Side-chain swaps in a nanobody directed at a pyridoxamine 5'-phosphate oxidase family protein

Target, a Propionibacteriaceae protein of this family (possibly a single domain): MAIPRDDFVRYVTDHPLGVVSTHDAERGPEAALLTLAPLPDGDVLFDTQVSSRKAHNLAADPRVALVIGTTEESSIQVEGTAAFPADAAEQRAWAAAYEARFPDSQAADAAFTIVRVHPHWLRHYIVGDTIHEGPVDWA

Starting binder, a 112-residue nanobody (VHH): EVQLVESGGGLVQAGGSLRLSCVASGINIGDSKMAWYRQPPGNERDWVATILPSGTIYADSVKGRFTVSRDNAKNTLYLQMNSLEPEDTATYYCWDGYNNIWGQGTLVTVSS

Structure prediction before any mutation:
Amino acid sequence: MAIPRDDFVRYVTDHPLGVVSTHDAERGPEAALLTLAPLPDGDVLFDTQVSSRKAHNLAADPRVALVIGTTEESSIQVEGTAAFPADAAEQRAWAAAYEARFPDSQAADAAFTIVRVHPHWLRHYIVGDTIHEGPVDWA
Amino acid sequence: EVQLVESGGGLVQAGGSLRLSCVASGINIGDSKMAWYRQPPGNERDWVATILPSGTIYADSVKGRFTVSRDNAKNTLYLQMNSLEPEDTATYYCWDGYNNIWGQGTLVTVSS
């Protein structure tokens, strides 16, 4: 069973570093370490250069995986779908949300785009505890 | 009604250039997410480029050879294709990511 939405949002708030995994049809899976900002609905934001491999891979195939948190005590694995902003207004809104958490970021820079990940499956690993996993079922 | 109409396709020799146009009506394409795709004969549709407010993301197979631009006064998206190769032969489609609308396509044939 997946964790509650508010617990997930709190976890990402407290553990903002994560690994984003994307896929290229020829190169296969690729991973990068970056900072993640949660939204109240459970979606997760990150920024990236438009020229990055992450942006390339997600434009071709929006499926994405995340690993959030440390592996010493706990982590959350995420399977989700990435979206780019539909227009400049949405880009500004998502950038503002990201910058509120990470004010030194380049999210508003013209060369950057914000990516929004919608989770649909979670696995919460806690050392010495039962693994909790399953589809996201948040209202 | 949103309509997208591609034009500019044709027969070209390898190494040549073409510019495709995608004229939009019923929507202002100003800063909307748009894309170019292509479908080679007998194959699945391949992604070519995604146009975002912050810039354009290109497929590796076309990066450095293809360039996207917009002309907001004409409500038109362009695809400039240089150094064309036979593998670029395809029907090229413009896509409006906001409304999920496709054009009918324009055929590009690159001969060796």

Residues were numbered sequentially along each chain, without an antibody numbering scheme. All structures and binding outcomes were computed predictions, and none came from an experiment.

The site comprised a target helix bearing A55, H56, A59 and A60, the F84–A88 stretch, and strand residues F112 and T113. In the starting model, the binder's CDR1 and CDR3 lay along the F84–A88 stretch, while CDR2 reached from there to the strand and the helix. In the binder framework, W47 rested on the helix, and D60 formed a salt bridge with target R27 near the like-charged target D24. Each trial was made on the current lead, initially the starting design, and compared with it.

Trial 1. Engineered into the current lead, the I57V swap was predicted to loosen binding greatly. Binder I57, in CDR2, had rested against target A55, H56, A59 and F84, whereas the valine variant could not be placed reliably on the target. Valine is one methylene shorter, so it may have underfilled this largely nonpolar patch. I57 was retained.

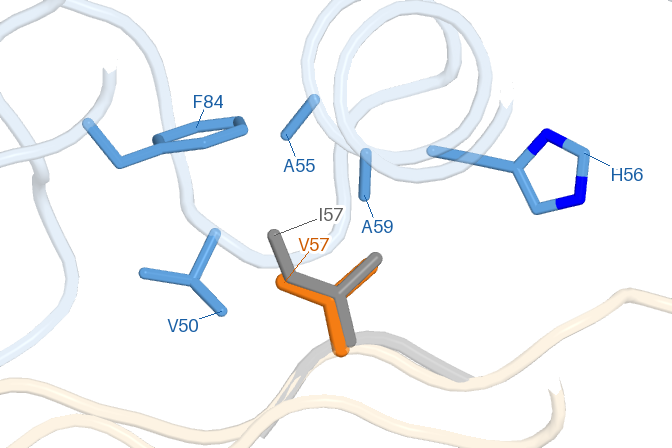
I57V overlaid on the earlier design's pose near target A55, H56, A59 and F84, with the old side chain gray, the new one orange and target residues blue, as in all close-ups. Dashes in these pictures mark polar contacts in a single prediction; the discussion ignores those that don't recur across predictions.

Trial 2. The computed verdict on L52V was sharply reduced binding. Binder L52, also in CDR2, had lain against target F84 and T113, and without it the model found no dependable binding mode. Valine is shorter and branches closer to the backbone, so it probably could not reach the same surface. The swap was discarded.

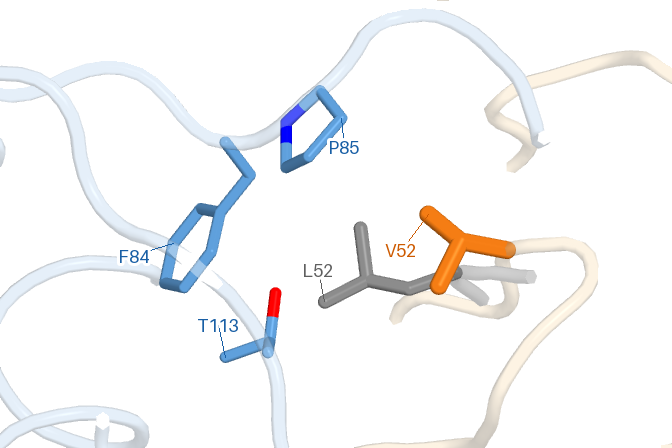
L52V overlaid on the earlier design's pose, with target F84, P85 and T113.

Trial 3. Given G55K, predicted binding dropped steeply. Binder G55, in CDR2, had only grazed target V50, and the lysine variant yielded no trustworthy complex. Glycine takes up little room and permits backbone angles that other residues disfavor, and either property may have mattered here. G55 stayed.

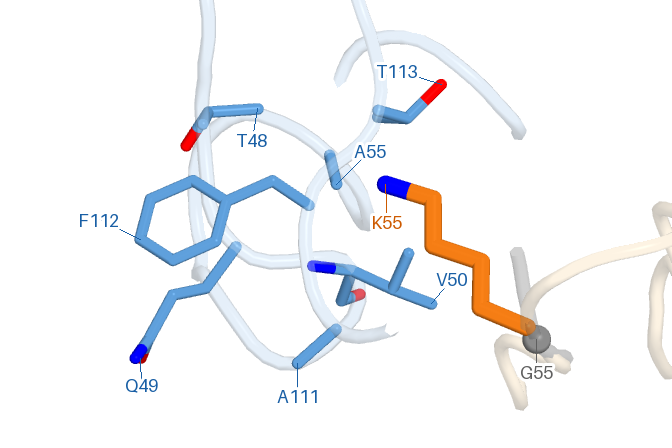
G55K overlaid on the earlier design's pose, with target residues including V50, A55, F112 and T113.

Trial 4. The next swap modeled was G55N, and it appeared to impair binding severely. The glycine's marginal contact with target V50 again gave way to an uncertain placement of the binder. Asparagine is neutral and often replaces glycine in turns, so lysine's charge alone was an unlikely explanation for the previous result, and lack of room seemed plausible. The current lead was unchanged.

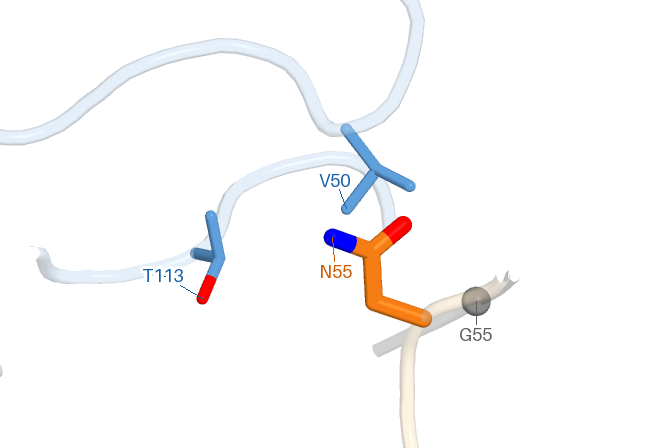
G55N overlaid on the earlier design's pose, with target V50 and T113.

Trial 5. For D31T, the model expected binding to fall substantially. Binder D31, in CDR1, had touched target A88 and hydrogen-bonded to its backbone, while the threonine variant had no well-defined position on the target. A carboxylate is a good acceptor for an exposed backbone amide, and threonine's shorter, neutral side chain may have suited that spot less well. D31 was kept.

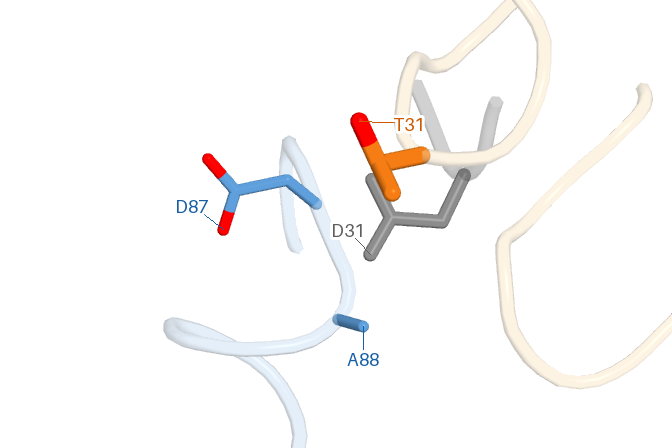
D31T beside target D87 and A88.

Trial 6. Introduced into the current lead, I57F was predicted to weaken binding markedly. The isoleucine's contacts with target A55, H56, A59 and F84 had no reliable counterpart in the variant. Both a smaller and a larger hydrophobic residue had now fared poorly, which suggested that this patch selected for shape as well as hydrophobicity. The swap was not adopted.

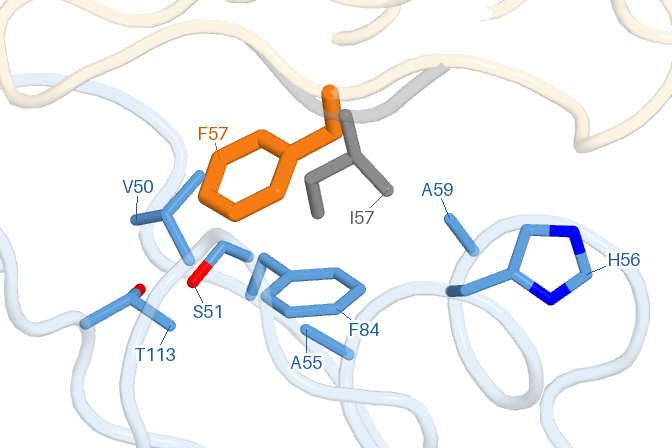
I57F overlaid on the earlier design's pose, with target residues including A55, H56, A59 and F84.

Trial 7. The verdict on K33V together with S54K was much poorer predicted binding. Binder K33, in CDR1, had rested on target A86 and shared a backbone-to-backbone hydrogen bond with it, and binder S54, in CDR2, had hydrogen-bonded to the backbone of target F112. No credible arrangement emerged for the double variant. A long lysine might not have reproduced serine's short-range bond, but the loss could not be assigned to either swap. Both were dropped.

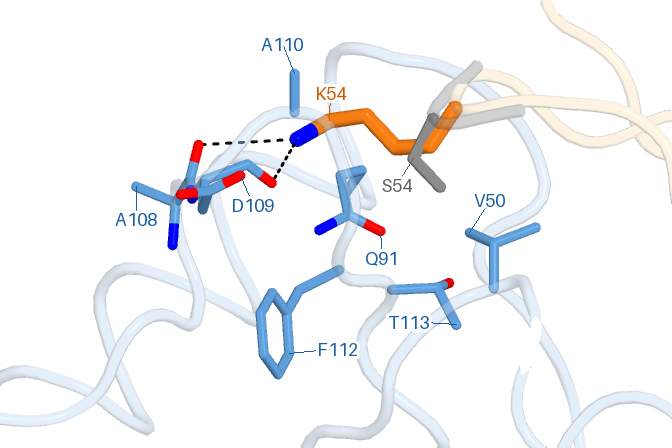
S54K with target residues including D109, A110, F112 and T113.

Trial 8. With D31W, modeled binding declined steeply. The aspartate had bonded to the backbone of target A88, and the tryptophan variant could not be positioned with confidence. The bulky indole offered more surface but no comparable acceptor. Taken with D31T, this suggested a preference for a compact carboxylate, and D31 remained.

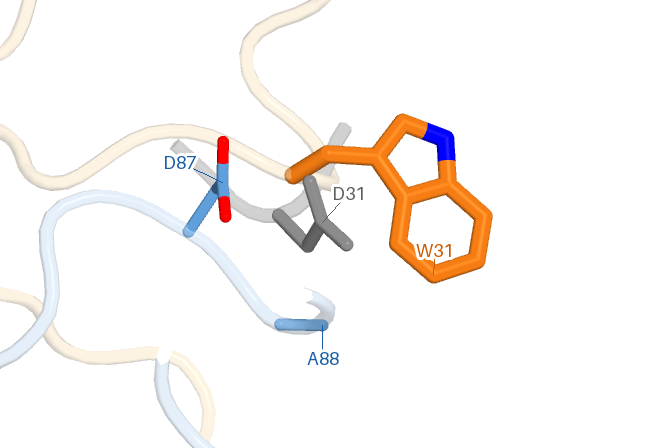
D31W beside target D87 and A88.

Trial 9. The swap modeled here was A59F, in the binder's CDR2, and it appeared to harm binding greatly. Binder A59 had made only glancing contact with target H56, and the phenylalanine variant gave no convincing complex. The ring may have crowded the target helix or neighboring binder residues, although so light a contact did not establish a cause. The alanine was retained.

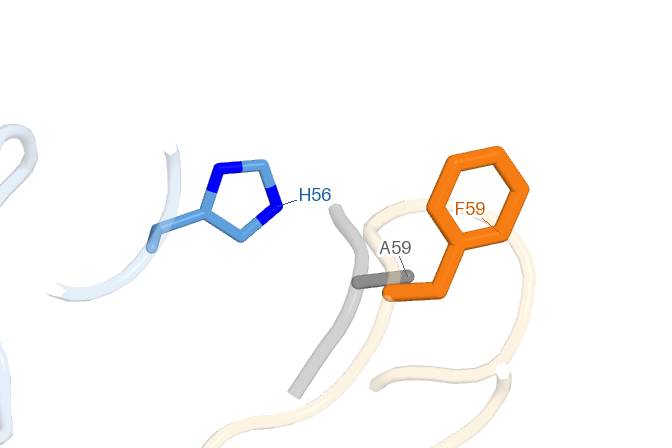
Binder A59F beside target H56.

Trial 10. For S54N, the model expected binding to rise. Like the serine, binder N54 hydrogen-bonded to the backbone of target F112, and it also lay against target A110. The slightly longer amide thus seemed to preserve the polar link while reaching more of the target. Binder D31 now sat near the like-charged target D87, a possible cost that did not cancel the gain. This variant became the current lead.

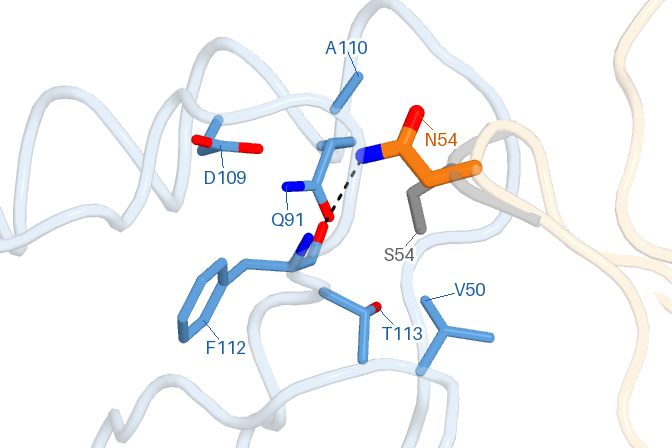
S54N with target residues including D109, A110, F112 and T113.

Trial 11. Built into the current lead together, N28D and K33T were predicted to tighten binding. Binder position 28, in CDR1, had no persistent target contact before or after. Binder T33 kept the lysine's contact and backbone pairing with target A86 and added a hydrogen bond to the backbone of target P85, as a short hydroxyl side chain is well placed to do. Elsewhere, binder L52 gained contact with target V50, and binder N54 exchanged its packing against target A110 for a hydrogen bond to that residue's backbone. The contacts pointed toward K33T, but neither swap was tested alone. Both were carried forward.

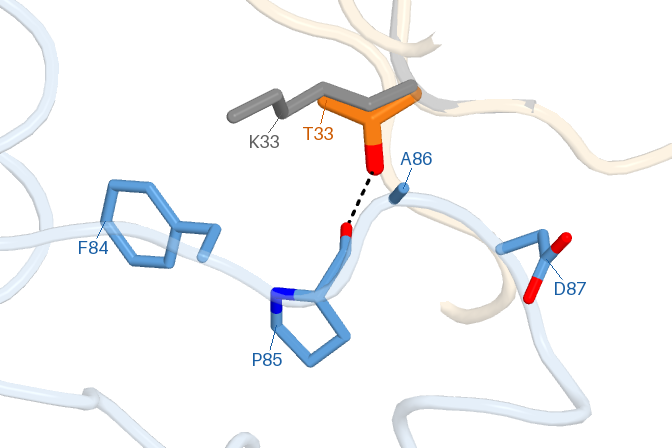
K33T with target F84, P85, A86 and D87.

Trial 12. The computed verdict on G55I combined with I57T was heavily reduced binding. Binder G55 had skimmed target V50, and binder I57 had covered target A55, H56, A59 and F84, but the variant's placement was unresolved. The pair added bulk at the glycine and put a smaller, polar residue on the hydrophobic patch. Both positions had already proved sensitive, so either swap could have been responsible, and neither was kept.

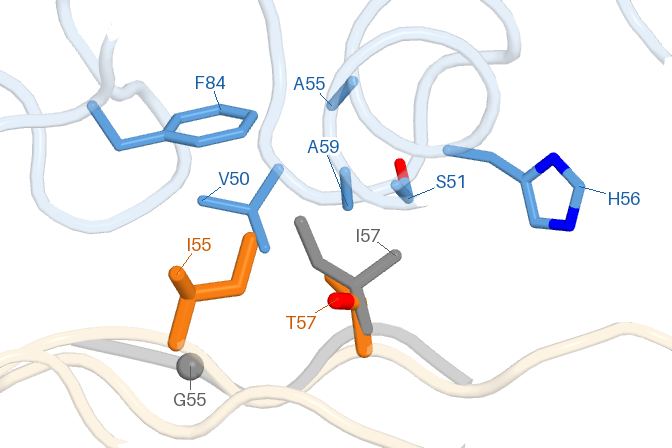
G55I and I57T overlaid on the earlier design's pose, with target residues including V50, A55, H56, A59 and F84.

Trial 13. Given T33M, predicted binding fell a long way. Binder M33 preserved the contact and backbone pairing with target A86 and reached target F84, but the hydrogen bond to target P85 disappeared. Binder N54 also regained its packing against target A110. The extra nonpolar contact apparently did not compensate for the missing hydroxyl. T33 stayed in the current lead.

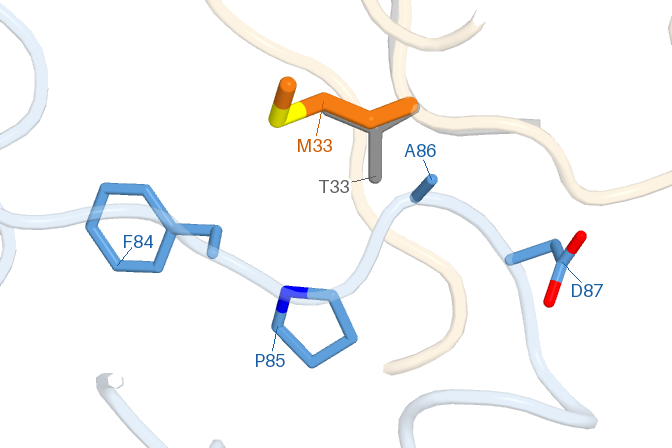
T33M with target F84, P85, A86 and D87.

Trial 14. Modeled next was Y58M, which appeared to leave binding about the same. Tyrosine and methionine at this CDR2 position each only brushed target H56, consistent with a side chain that contributed little to the interface. With no clear advantage from the swap, Y58 was retained.

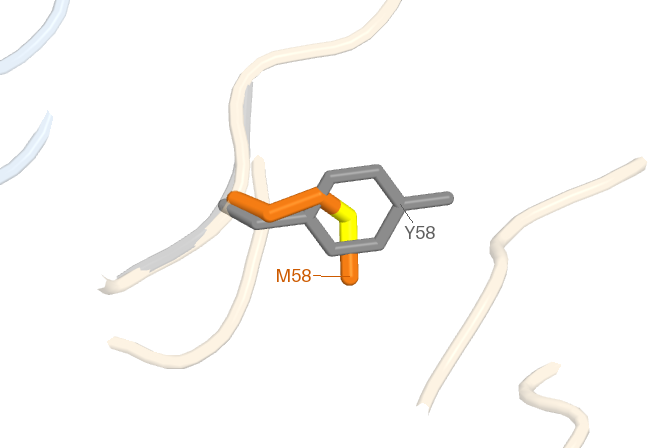
Y58M, with no target residue close enough to be drawn.

Trial 15. For S32H, the model expected binding to strengthen. Binder H32, in CDR1, made only marginal contact with target A86 and D87, just as the serine had, so the contacts did not explain the gain. The swap was carried into the current lead.

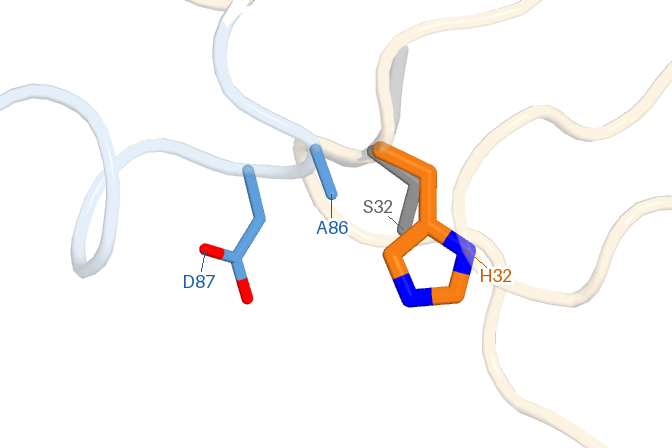
S32H beside target A86 and D87.

Trial 16. Placed together in the current lead, T33I and G55E were predicted to loosen binding greatly. Binder T33 had hydrogen-bonded to target P85 and A86, and binder G55 had lightly touched target V50, whereas the variant had no reliable docking arrangement. Isoleucine lacks threonine's hydroxyl, and glutamate added bulk and charge where every earlier replacement had accompanied a loss. Their effects could not be separated, and both were discarded.

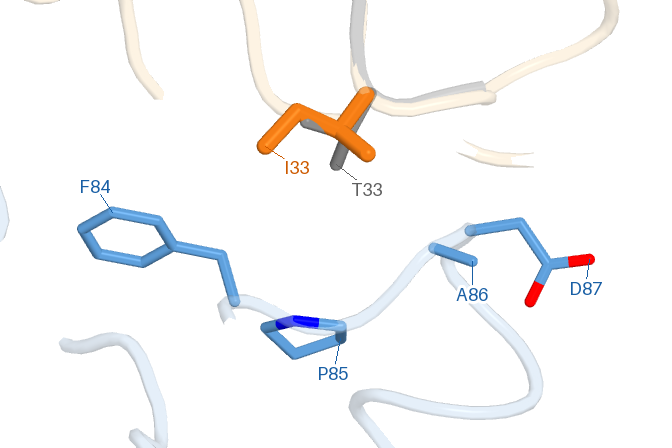
T33I overlaid on the earlier design's pose, with target F84, P85, A86 and D87.

The best design overall was that of trial 15, carrying N28D, S32H, K33T and S54N. It was predicted to bind far better than the starting design, through a confidently modeled interface.

Final binder: EVQLVESGGGLVQAGGSLRLSCVASGIDIGDHTMAWYRQPPGNERDWVATILPNGTIYADSVKGRFTVSRDNAKNTLYLQMNSLEPEDTATYYCWDGYNNIWGQGTLVTVSS

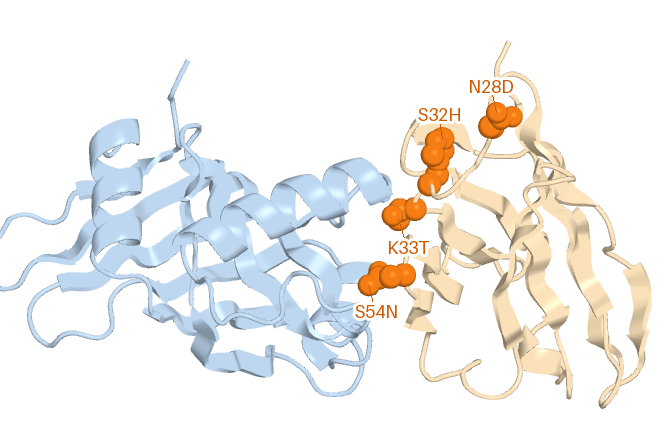
The whole final complex, with the target pale blue, the binder pale orange and side chains that differ from the start as orange spheres.

The predictions favored a binder that combined closely fitted aliphatic side chains with short polar ones bonded to the target's backbone. Binder I57 suited the patch formed by target A55, H56, A59 and F84, and binder L52 suited target V50, F84 and T113. Threonine at binder position 33 bonded to target P85 and A86, and asparagine at 54 to target A110 and F112. Aspartate was preferred at binder position 31, although in the final model it lay against target A88 without its original hydrogen bond and close to the like-charged target D87. Histidine was favored at 32 for unclear reasons, and D28 was never assessed alone. Binder W47, P53, D60 and Y98 completed the interface but were not varied.

The predictions argued against shortening binder L52, resizing I57, replacing G55, putting threonine or tryptophan at 31, trading the hydroxyl at 33 for a hydrophobic side chain, or placing a large ring at 59. Light contact was a poor guide to tolerance, since binder position 58 accepted a swap and positions 55 and 59 did not.